# Changes at the interface of an antibody Fv and a TIGR03809 family protein

Target, a TIGR03809 family protein from Pseudolabrys taiwanensis: MVTDPFMAAFSRFSIEASARQWHALAERRVAAYLDMYRSGRWRHYYASQEEFAARMLDVIKVAKAFQQISGGPAPVLPDIQDVFREAA

Starting Fv: VH: QVQLQQPGAELVKPGASVKMSCKASGYTFTDYFMTWVKQRPGQGLEWIGDIQPEDGTKNYNEKFKSKATLTVDTSSSTAYMQLRSLTSEDSAVYYCARDWNIGEDDEEPEIYWGQGTSVTVSS VL: DIVLTQSPVSLAVSLGQRATISCRASESLIIKGNYLLYWYQQKPGQAPKLLIYRGSKLASGIPARFSGSGSRTDFTLTIHPVEADDVATYYCQQDFISPYTFGGGTKLEIK

The two are predicted to dock like this:
Amino acid sequence: MVTDPFMAAFSRFSIEASARQWHALAERRVAAYLDMYRSGRWRHYYASQEEFAARMLDVIKVAKAFQQISGGPAPVLPDIQDVFREAA
Amino acid sequence: QVQLQQPGAELVKPGASVKMSCKASGYTFTDYFMTWVKQRPGQGLEWIGDIQPEDGTKNYNEKFKSKATLTVDTSSSTAYMQLRSLTSEDSAVYYCARDWNIGEDDEEPEIYWGQGTSVTVSS
Amino acid sequence: DIVLTQSPVSLAVSLGQRATISCRASESLIIKGNYLLYWYQQKPGQAPKLLIYRGSKLASGIPARFSGSGSRTDFTLTIHPVEADDVATYYCQQDFISPYTFGGGTKLEIK
Repeated sequence: MVTDPFMAAFSRFSIEASARQWHALAERRVAAYLDMYRSGRWRHYYASQEEFAARMLDVIKVAKAFQQISGGPAPVLPDIQDVFREAA
Repeated sequence: QVQLQQPGAELVKPGASVKMSCKASGYTFTDYFMTWVKQRPGQGLEWIGDIQPEDGTKNYNEKFKSKATLTVDTSSSTAYMQLRSLTSEDSAVYYCARDWNIGEDDEEPEIYWGQGTSVTVSS
Repeated sequence: DIVLTQSPVSLAVSLGQRATISCRASESLIIKGNYLLYWYQQKPGQAPKLLIYRGSKLASGIPARFSGSGSRTDFTLTIHPVEADDVATYYCQQDFISPYTFGGGTKLEIK
């Protein structure tokens, strides 16, 4: 498939650029979930706080995975226990 | 019956501040977010921010963070928005709207709008 | 900020025909199978009135000739059949993430 060093380097560069794009999207989704929790709007979509917390944790894990692939700085992600304590 | 009572008009001078009210009745004031929206003549709607009346927590559109201050007085069930350093760009209709129920699970939003306050900044 | 781009800016439709108004979001608005998008109608001198919530659900008291559809970033408000009472400006709004931005509006007129 890839037969010369120039094409191989170009392919790696394209993968990293895509990963940075996906990392940025994943971080915005974390921010959206935080916003949804703080505003109370999560209640319109999730049956319980436990279900919402599980989904938010999954979104955070995806952001961490893309951060690792892209090599960018680790996002400042909230501790789930702190988020739910503040809402109480 | 839900009602949000806003003054109809405010005439102000450039450089001054204005504080407009939104007096709520017909529901429990602390159960719902209060949202503020700007509309300039012939232009669209802009979300300014919202306030949680129970604890005073505010969320602002960054565009308005240095312009607007949202407050509430729970004893009078009244929300306020103060605009500072007024210019002609601030001449608009400003709506308050009762937004999301803070503590209840409702599928359909129970959004109710005030009739708006027309702010005119005279030059 | 999420940008909502409405098209067309204005349209003129004959009574009884279909009006189609588009709203495109700069990011996906889907959470758990729900579109976090609203449609509002605003007549001159009035506050906005909610037509559609969650992208496709008809608000209480709104005629069934209004419908919403869409997926991820592309949303449509459809009015069929168009009646004289539908002369207004229509706005989409997202509540996916603050600031909860509006589209630029689409003015509907009768041809």

The site is a mostly helical stretch of the target, roughly L25 to A47. It offers positive charges (R28, R29, R38, R41 and R43), the acidic D35, nonpolar surface around A32, Y33 and M36, and the rings of H44, Y45 and Y46. Binder residues are marked VH or VL, and unmarked residues belong to the target. Numbering is sequential along each chain and follows no antibody scheme.

All structures and effects described here come from computation, and none has been measured. Each mutant is compared with the parent, the best design up to that point.

## CDR-H3 and the VL loops

The first mutant combines VH E104D and VL S98G. VH E104, in CDR-H3, only grazes R43 and H44, while VL S98, in CDR-L3, hydrogen-bonds to D35. Predicted affinity is about the same, and the parent stays. The shorter acid remains peripheral, glycine gives up the hydrogen bond, and VL E27 stops packing against R28. The serine's bond therefore seems dispensable.

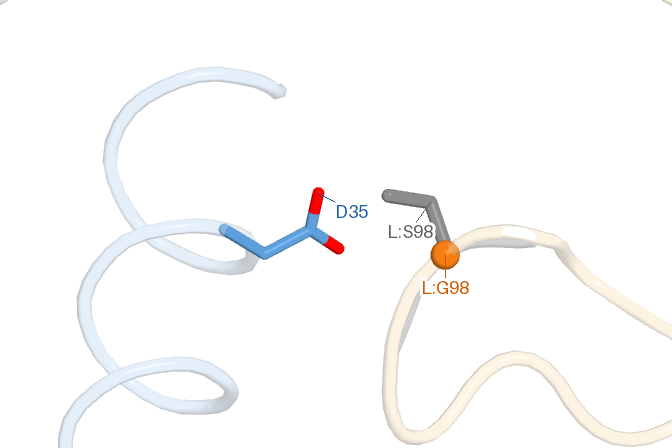
VL S98G beside D35, with the old side chain in gray, the new one in orange and the target in blue. In every panel, a dashed line is a polar contact in that particular model; the discussion ignores those that don't recur across predictions.

VH I102N replaces a CDR-H3 isoleucine that hydrogen-bonds to R43 through its backbone. Computed binding goes up, and this mutant becomes the parent. Asparagine keeps the backbone bond. Elsewhere, VL Y38 gains a hydrogen bond to Y45 and VL E27 loses its packing against R28. With no new contact from the side chain itself, the benefit may be indirect, perhaps through how the loop sits.

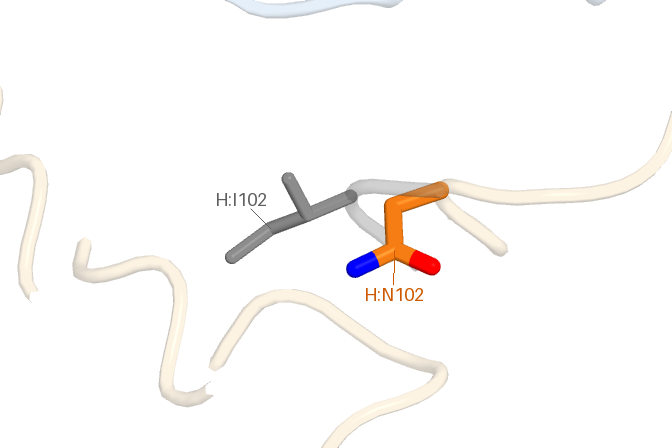
The change VH I102N, with no target residue near enough to be drawn.

VL K32R is paired with VL D95S. In CDR-L1, VL K32 hydrogen-bonds to the Y45 backbone, lies against Y46 and forms a salt bridge with E51. In CDR-L3, VL D95 holds R41 by a salt bridge and a backbone hydrogen bond. The pair is predicted to be harmful and is dropped. Arginine reproduces the lysine's contacts, whereas serine keeps only the backbone bond. The lost charge pairing may contribute, but the bulkier arginine could also be responsible.

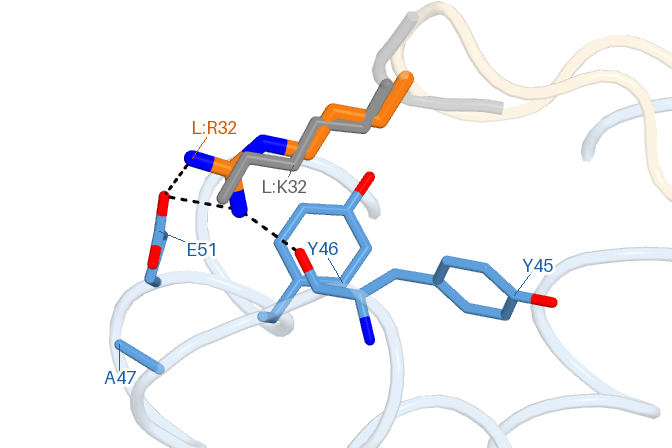
VL K32R with Y45, Y46, A47 and E51.

## The interface from A32 to Y46

VH N59R, VL Y38F and VL D95N are made together. VH N59, in CDR-H2, brushes R38, VL Y38, in CDR-L1, hydrogen-bonds to Y45, and VL D95 pairs with R41. Computed binding holds level, so the parent is kept. Phenylalanine has no lasting contact, and asparagine merely rests against R41. The new arginine forms a salt bridge with D35 and lies against S39, but approaches the like charge of R41. Gains and losses may cancel, and the salt bridge from VL D95 is not essential in this combination.

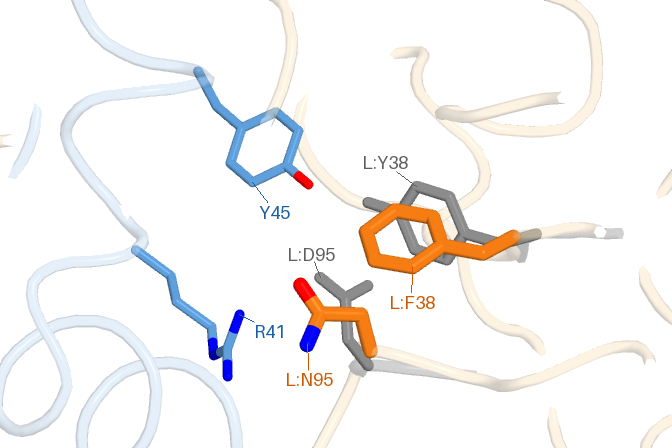
VL D95N and VL Y38F with R41 and Y45.

The next mutant carries VH F33W, VL I31T and VL K32S. VH F33, in CDR-H1, skims S39. VL I31, in CDR-L1, sits against Y33 and M36, while VL K32 engages Y45, Y46 and E51. Predicted affinity decreases sharply, and the changes are discarded. The Fv cannot be placed reliably, so its new contacts are unknown. Putting small polar residues in place of a hydrophobic one and a long cation plausibly weakens the hold of CDR-L1, although the tryptophan may share the blame.

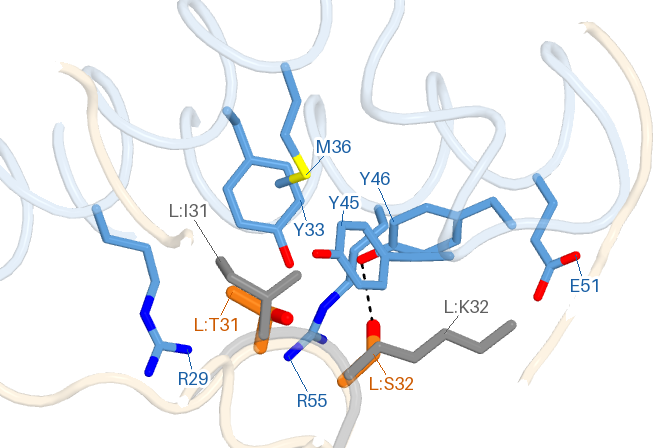
VL K32S and VL I31T among target residues including Y33, M36, Y45, Y46 and E51.

VH F33Y, VL E27P and VL S98N alter, respectively, a faint contact with S39, a CDR-L1 salt bridge with R28 and a hydrogen bond to D35. The set is predicted to be harmless but no improvement, and is not adopted. Tyrosine hydrogen-bonds to the backbone of S39 and G40, proline leans on R28, and asparagine bonds to D35 through its own backbone. The new bonds may be offset by losing the salt bridge, the packing of VH W100 against R41 and the bond from VL Y38 to Y45.

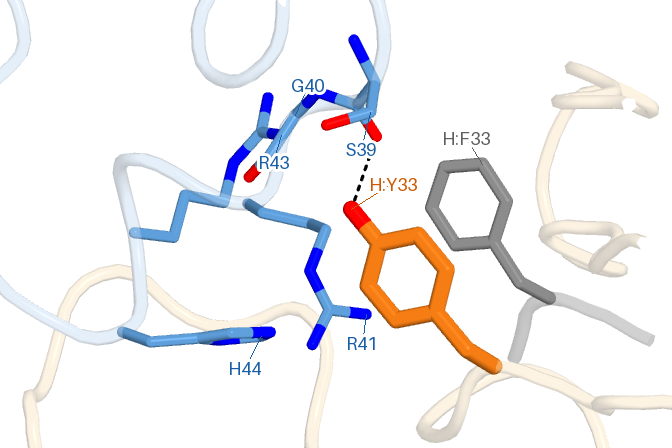
VH F33Y with S39, G40, R41, R43 and H44.

VL K32L and VL F96H replace the lysine that reaches Y45, Y46 and E51 and a CDR-L3 ring that covers A32. The calculation disfavors this mutant, leaving the parent in place. No dependable model of the complex emerges. Leucine cannot supply the lysine's polar bonds, and histidine is a more polar partner for an alanine methyl group, so either change could account for the loss.

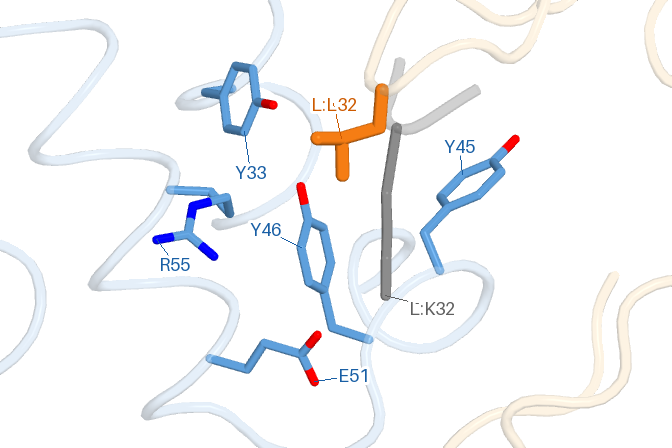
VL K32L with Y33, Y45, Y46, E51 and R55.

Leucine is introduced by VH N59L, VL I31L and VL F96L. In the parent, VH N59 lies at the edge of R38, VL I31 meets Y33 and M36, and VL F96 meets A32. Computed binding goes down steeply, and the mutant is set aside. Its binding mode is too uncertain to show why. Losing the flat ring over A32 is one candidate, but the changes cannot be separated.

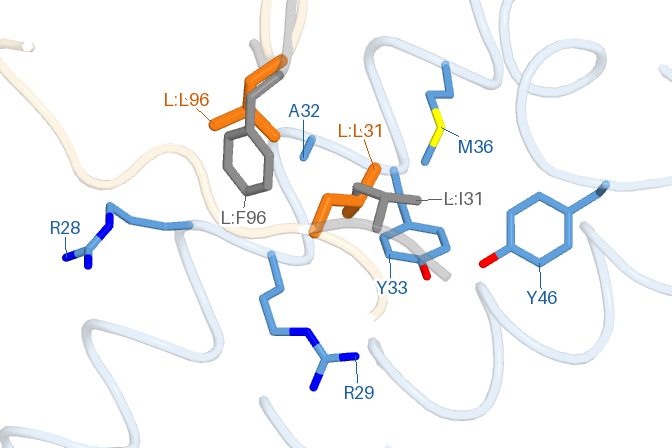
VL I31L and VL F96L with R28, R29, A32, Y33, M36 and Y46.

## CDR-H3 along R43 to A47

VH G103R and VH D105P both fall in CDR-H3. The glycine has no persistent contact, and the aspartate passes lightly along R43 to A47. Predicted affinity increases, and both changes are carried forward. Arginine only brushes R43, and proline brushes R43 and A47. VL D95 now packs against R41, while VL Y38 loses its bond to Y45. These contacts do not readily explain the gain. Removing a glycine and adding a proline both restrict the backbone, which may steady the loop.

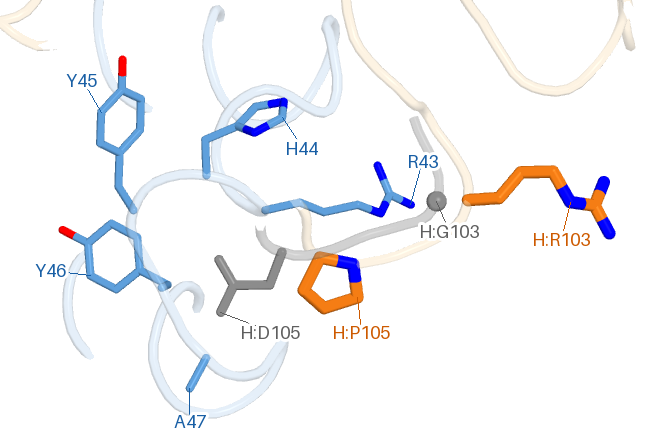
VH D105P and VH G103R beside R43, H44, Y45, Y46 and A47.

In the same loop, VH E104I is combined with VH D106E. VH E104 scarcely reaches R43, whereas VH D106 rests against H44 and bonds to it through the backbone. The calculation is indifferent, and the parent stands. Isoleucine grazes H44, and glutamate keeps the backbone bond without the packing. VH N101 gains a backbone bond to H44, possibly balancing contacts lost by VL D95 and VL I97.

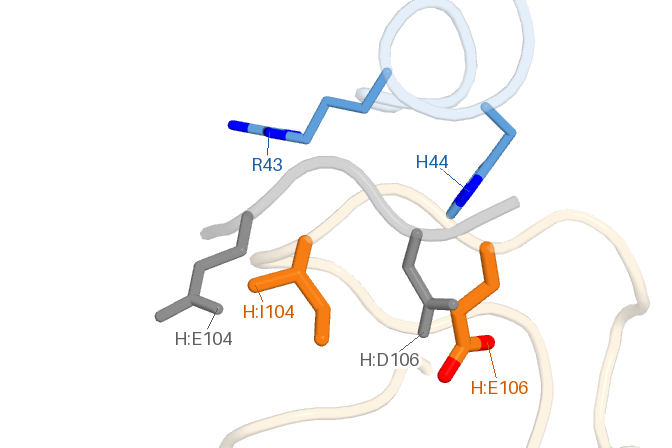
VH D106E and VH E104I with R43 and H44.

VH E107L and VL F96A change a CDR-H3 glutamate on the fringe of H44 and the ring over A32. This mutant is strongly disfavored and is not kept. The model gives no trustworthy placement for it. Alanine would remove most of the surface covering A32, and histidine and leucine at this position also accompanied losses. That pattern suggests the ring matters, though each case includes other changes.

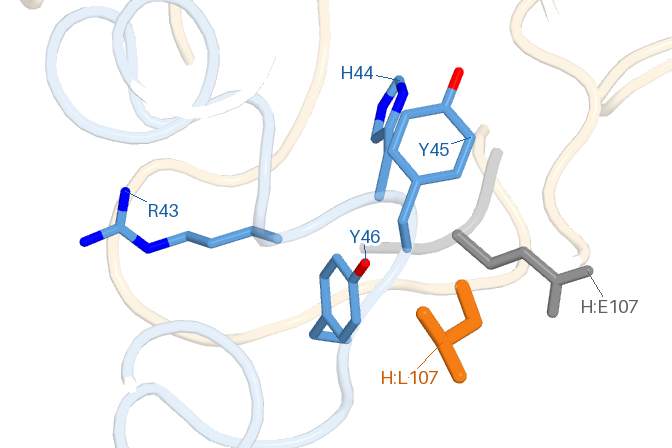
VH E107L with R43, H44, Y45 and Y46.

## The VH loops around R38 to H44 and the adjoining VL contacts

VH D50F alone replaces a CDR-H2 aspartate that forms a salt bridge with R38. Predicted affinity decreases, so the aspartate stays. Phenylalanine lies against S39 but cannot pair with arginine. On this positively charged surface, the extra packing is probably worth less than the acid it displaces.

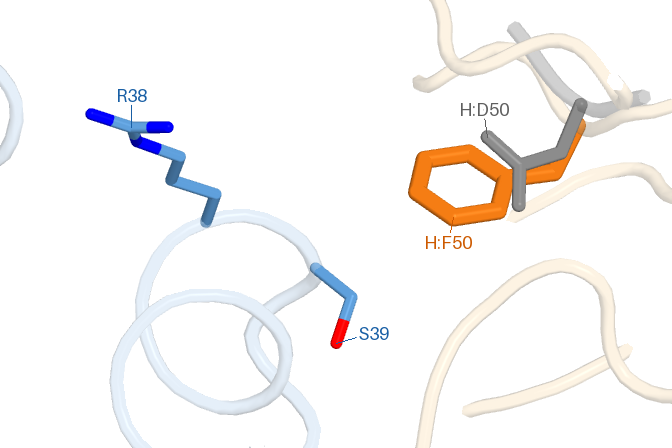
VH D50F with R38 and S39.

Another mutant joins VH W100H and VH E108P, both in CDR-H3, with VL I31L. The tryptophan lies against R41 and H44, the glutamate makes no stable contact, and the isoleucine sits on Y33 and M36. The combination is predicted to be helpful and becomes the parent. Histidine retains the contact with H44, and leucine those with Y33 and M36. VH F33 shifts from S39 onto G40, R41 and R43, while VH N102 and VH D106 lose their backbone bonds to the target.

The smaller histidine may let VH settle differently, and proline may stiffen the loop, but no single change can be credited. VL I31L is tolerated here, which points toward its companions as the cause of the loss in the all-leucine mutant.

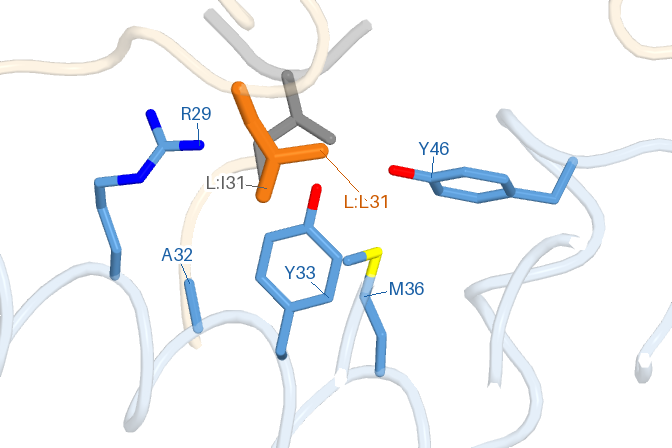
VL I31L with R29, A32, Y33, M36 and Y46.

VH D55W, in CDR-H2, and VH E104I replace acids that have no sustained target contact in this parent. The calculation favors the pair, and both are retained. Tryptophan packs against R43, while isoleucine just reaches H44. VH T57 now meets S39, and VH N101 and VH D106 make backbone bonds to H44. In exchange, VH E54 loses a salt bridge with R43, and VH F33 leaves R43 and H44. An indole suits the flat, cationic end of arginine, making tryptophan the likelier contributor, although it is not tested alone.

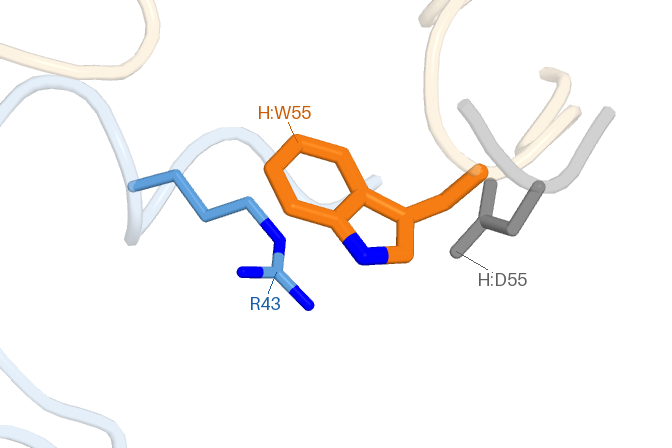
VH D55W beside R43.

VH F33Y and VL F96Y each add a hydroxyl, one to the ring against G40 and R41 and the other to the ring against A32. Computed binding goes down, and both phenylalanines are kept. Yet VH Y33 hydrogen-bonds to the backbone of S39, G40 and R41 and packs against R41 and H44, and VL Y96 still covers A32. Further contacts form with R41 and Y45, though VL E27 loses its packing against R28. The contacts do not explain the decline, which might reflect the cost of removing hydroxyls from water.

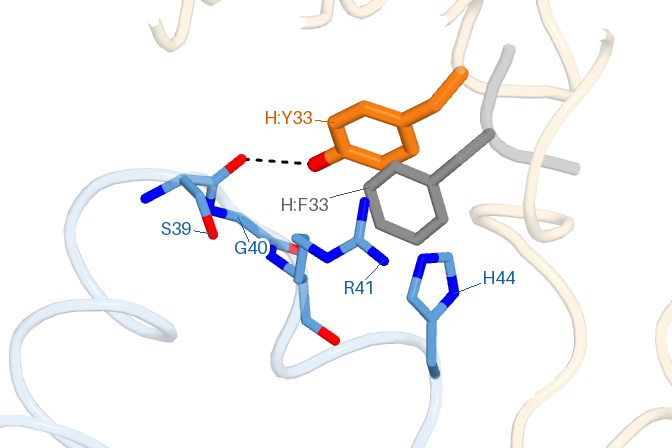
VH F33Y with S39, G40, R41 and H44.

VH T57N and VH N59S change CDR-H2 residues that both rest against S39. Predicted affinity is essentially unchanged, and the parent is retained. Asparagine hydrogen-bonds to the R38 backbone and lies against S39 and G40, whereas serine hardly reaches S39. Closer contact at one position may compensate for looser contact at the other.

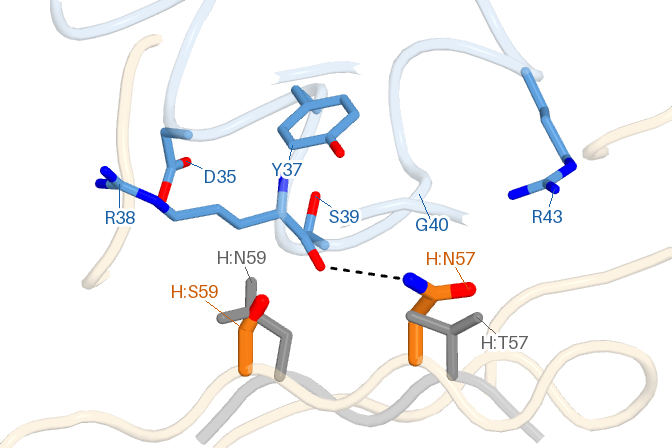
VH T57N and VH N59S with D35, Y37, R38, S39, G40 and R43.

## The whole interface

The best design overall is: VH: QVQLQQPGAELVKPGASVKMSCKASGYTFTDYFMTWVKQRPGQGLEWIGDIQPEWGTKNYNEKFKSKATLTVDTSSSTAYMQLRSLTSEDSAVYYCARDHNNRIPDEPPEIYWGQGTSVTVSS VL: DIVLTQSPVSLAVSLGQRATISCRASESLILKGNYLLYWYQQKPGQAPKLLIYRGSKLASGIPARFSGSGSRTDFTLTIHPVEADDVATYYCQQDFISPYTFGGGTKLEIK

It carries VH D55W, VH W100H, VH I102N, VH G103R, VH E104I, VH D105P, VH E108P and VL I31L. Its computed binding is far better than that of the starting Fv, and its interface is modelled with moderate confidence.

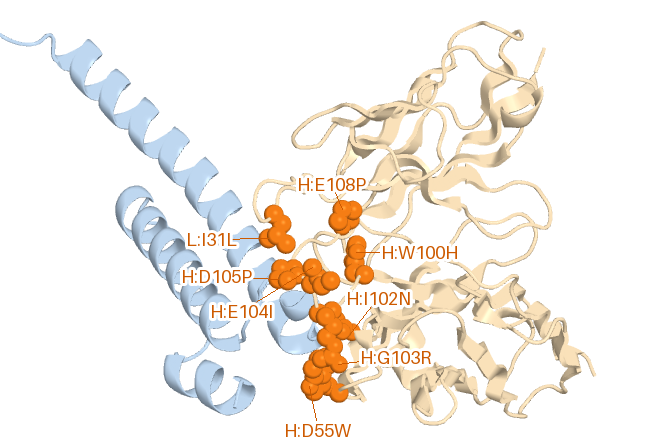
The final complex, with the target in pale blue, the binder in pale orange and side chains that differ from the start as orange spheres.

The predictions favor a binder that meets this target's arginines with well-placed acids and aromatic rings. In the final model, VH D50, VH D99 and VL D95 form salt bridges with R41, VH F33 and VL Y100 pack against it, and VH W55 covers R43. Acids without a firm partner appear expendable. Along H44 to A47, the favored CDR-H3 uses backbone hydrogen bonds, histidine at VH 100 and proline at VH 105, with asparagine preferred to isoleucine at VH 102.

On the VL side, the predictions favor isoleucine or leucine at VL 31 for Y33 and M36, lysine at VL 32 for Y45 and Y46, and phenylalanine at VL 96 for A32. They argue against trading VH D50 for a hydrophobic ring. They also argue against replacing VL K32 or VL F96, although that evidence comes entirely from combined changes. Extra hydrogen bonds to the backbone from R38 to R41 bring no net predicted gain in any mutant that adds them.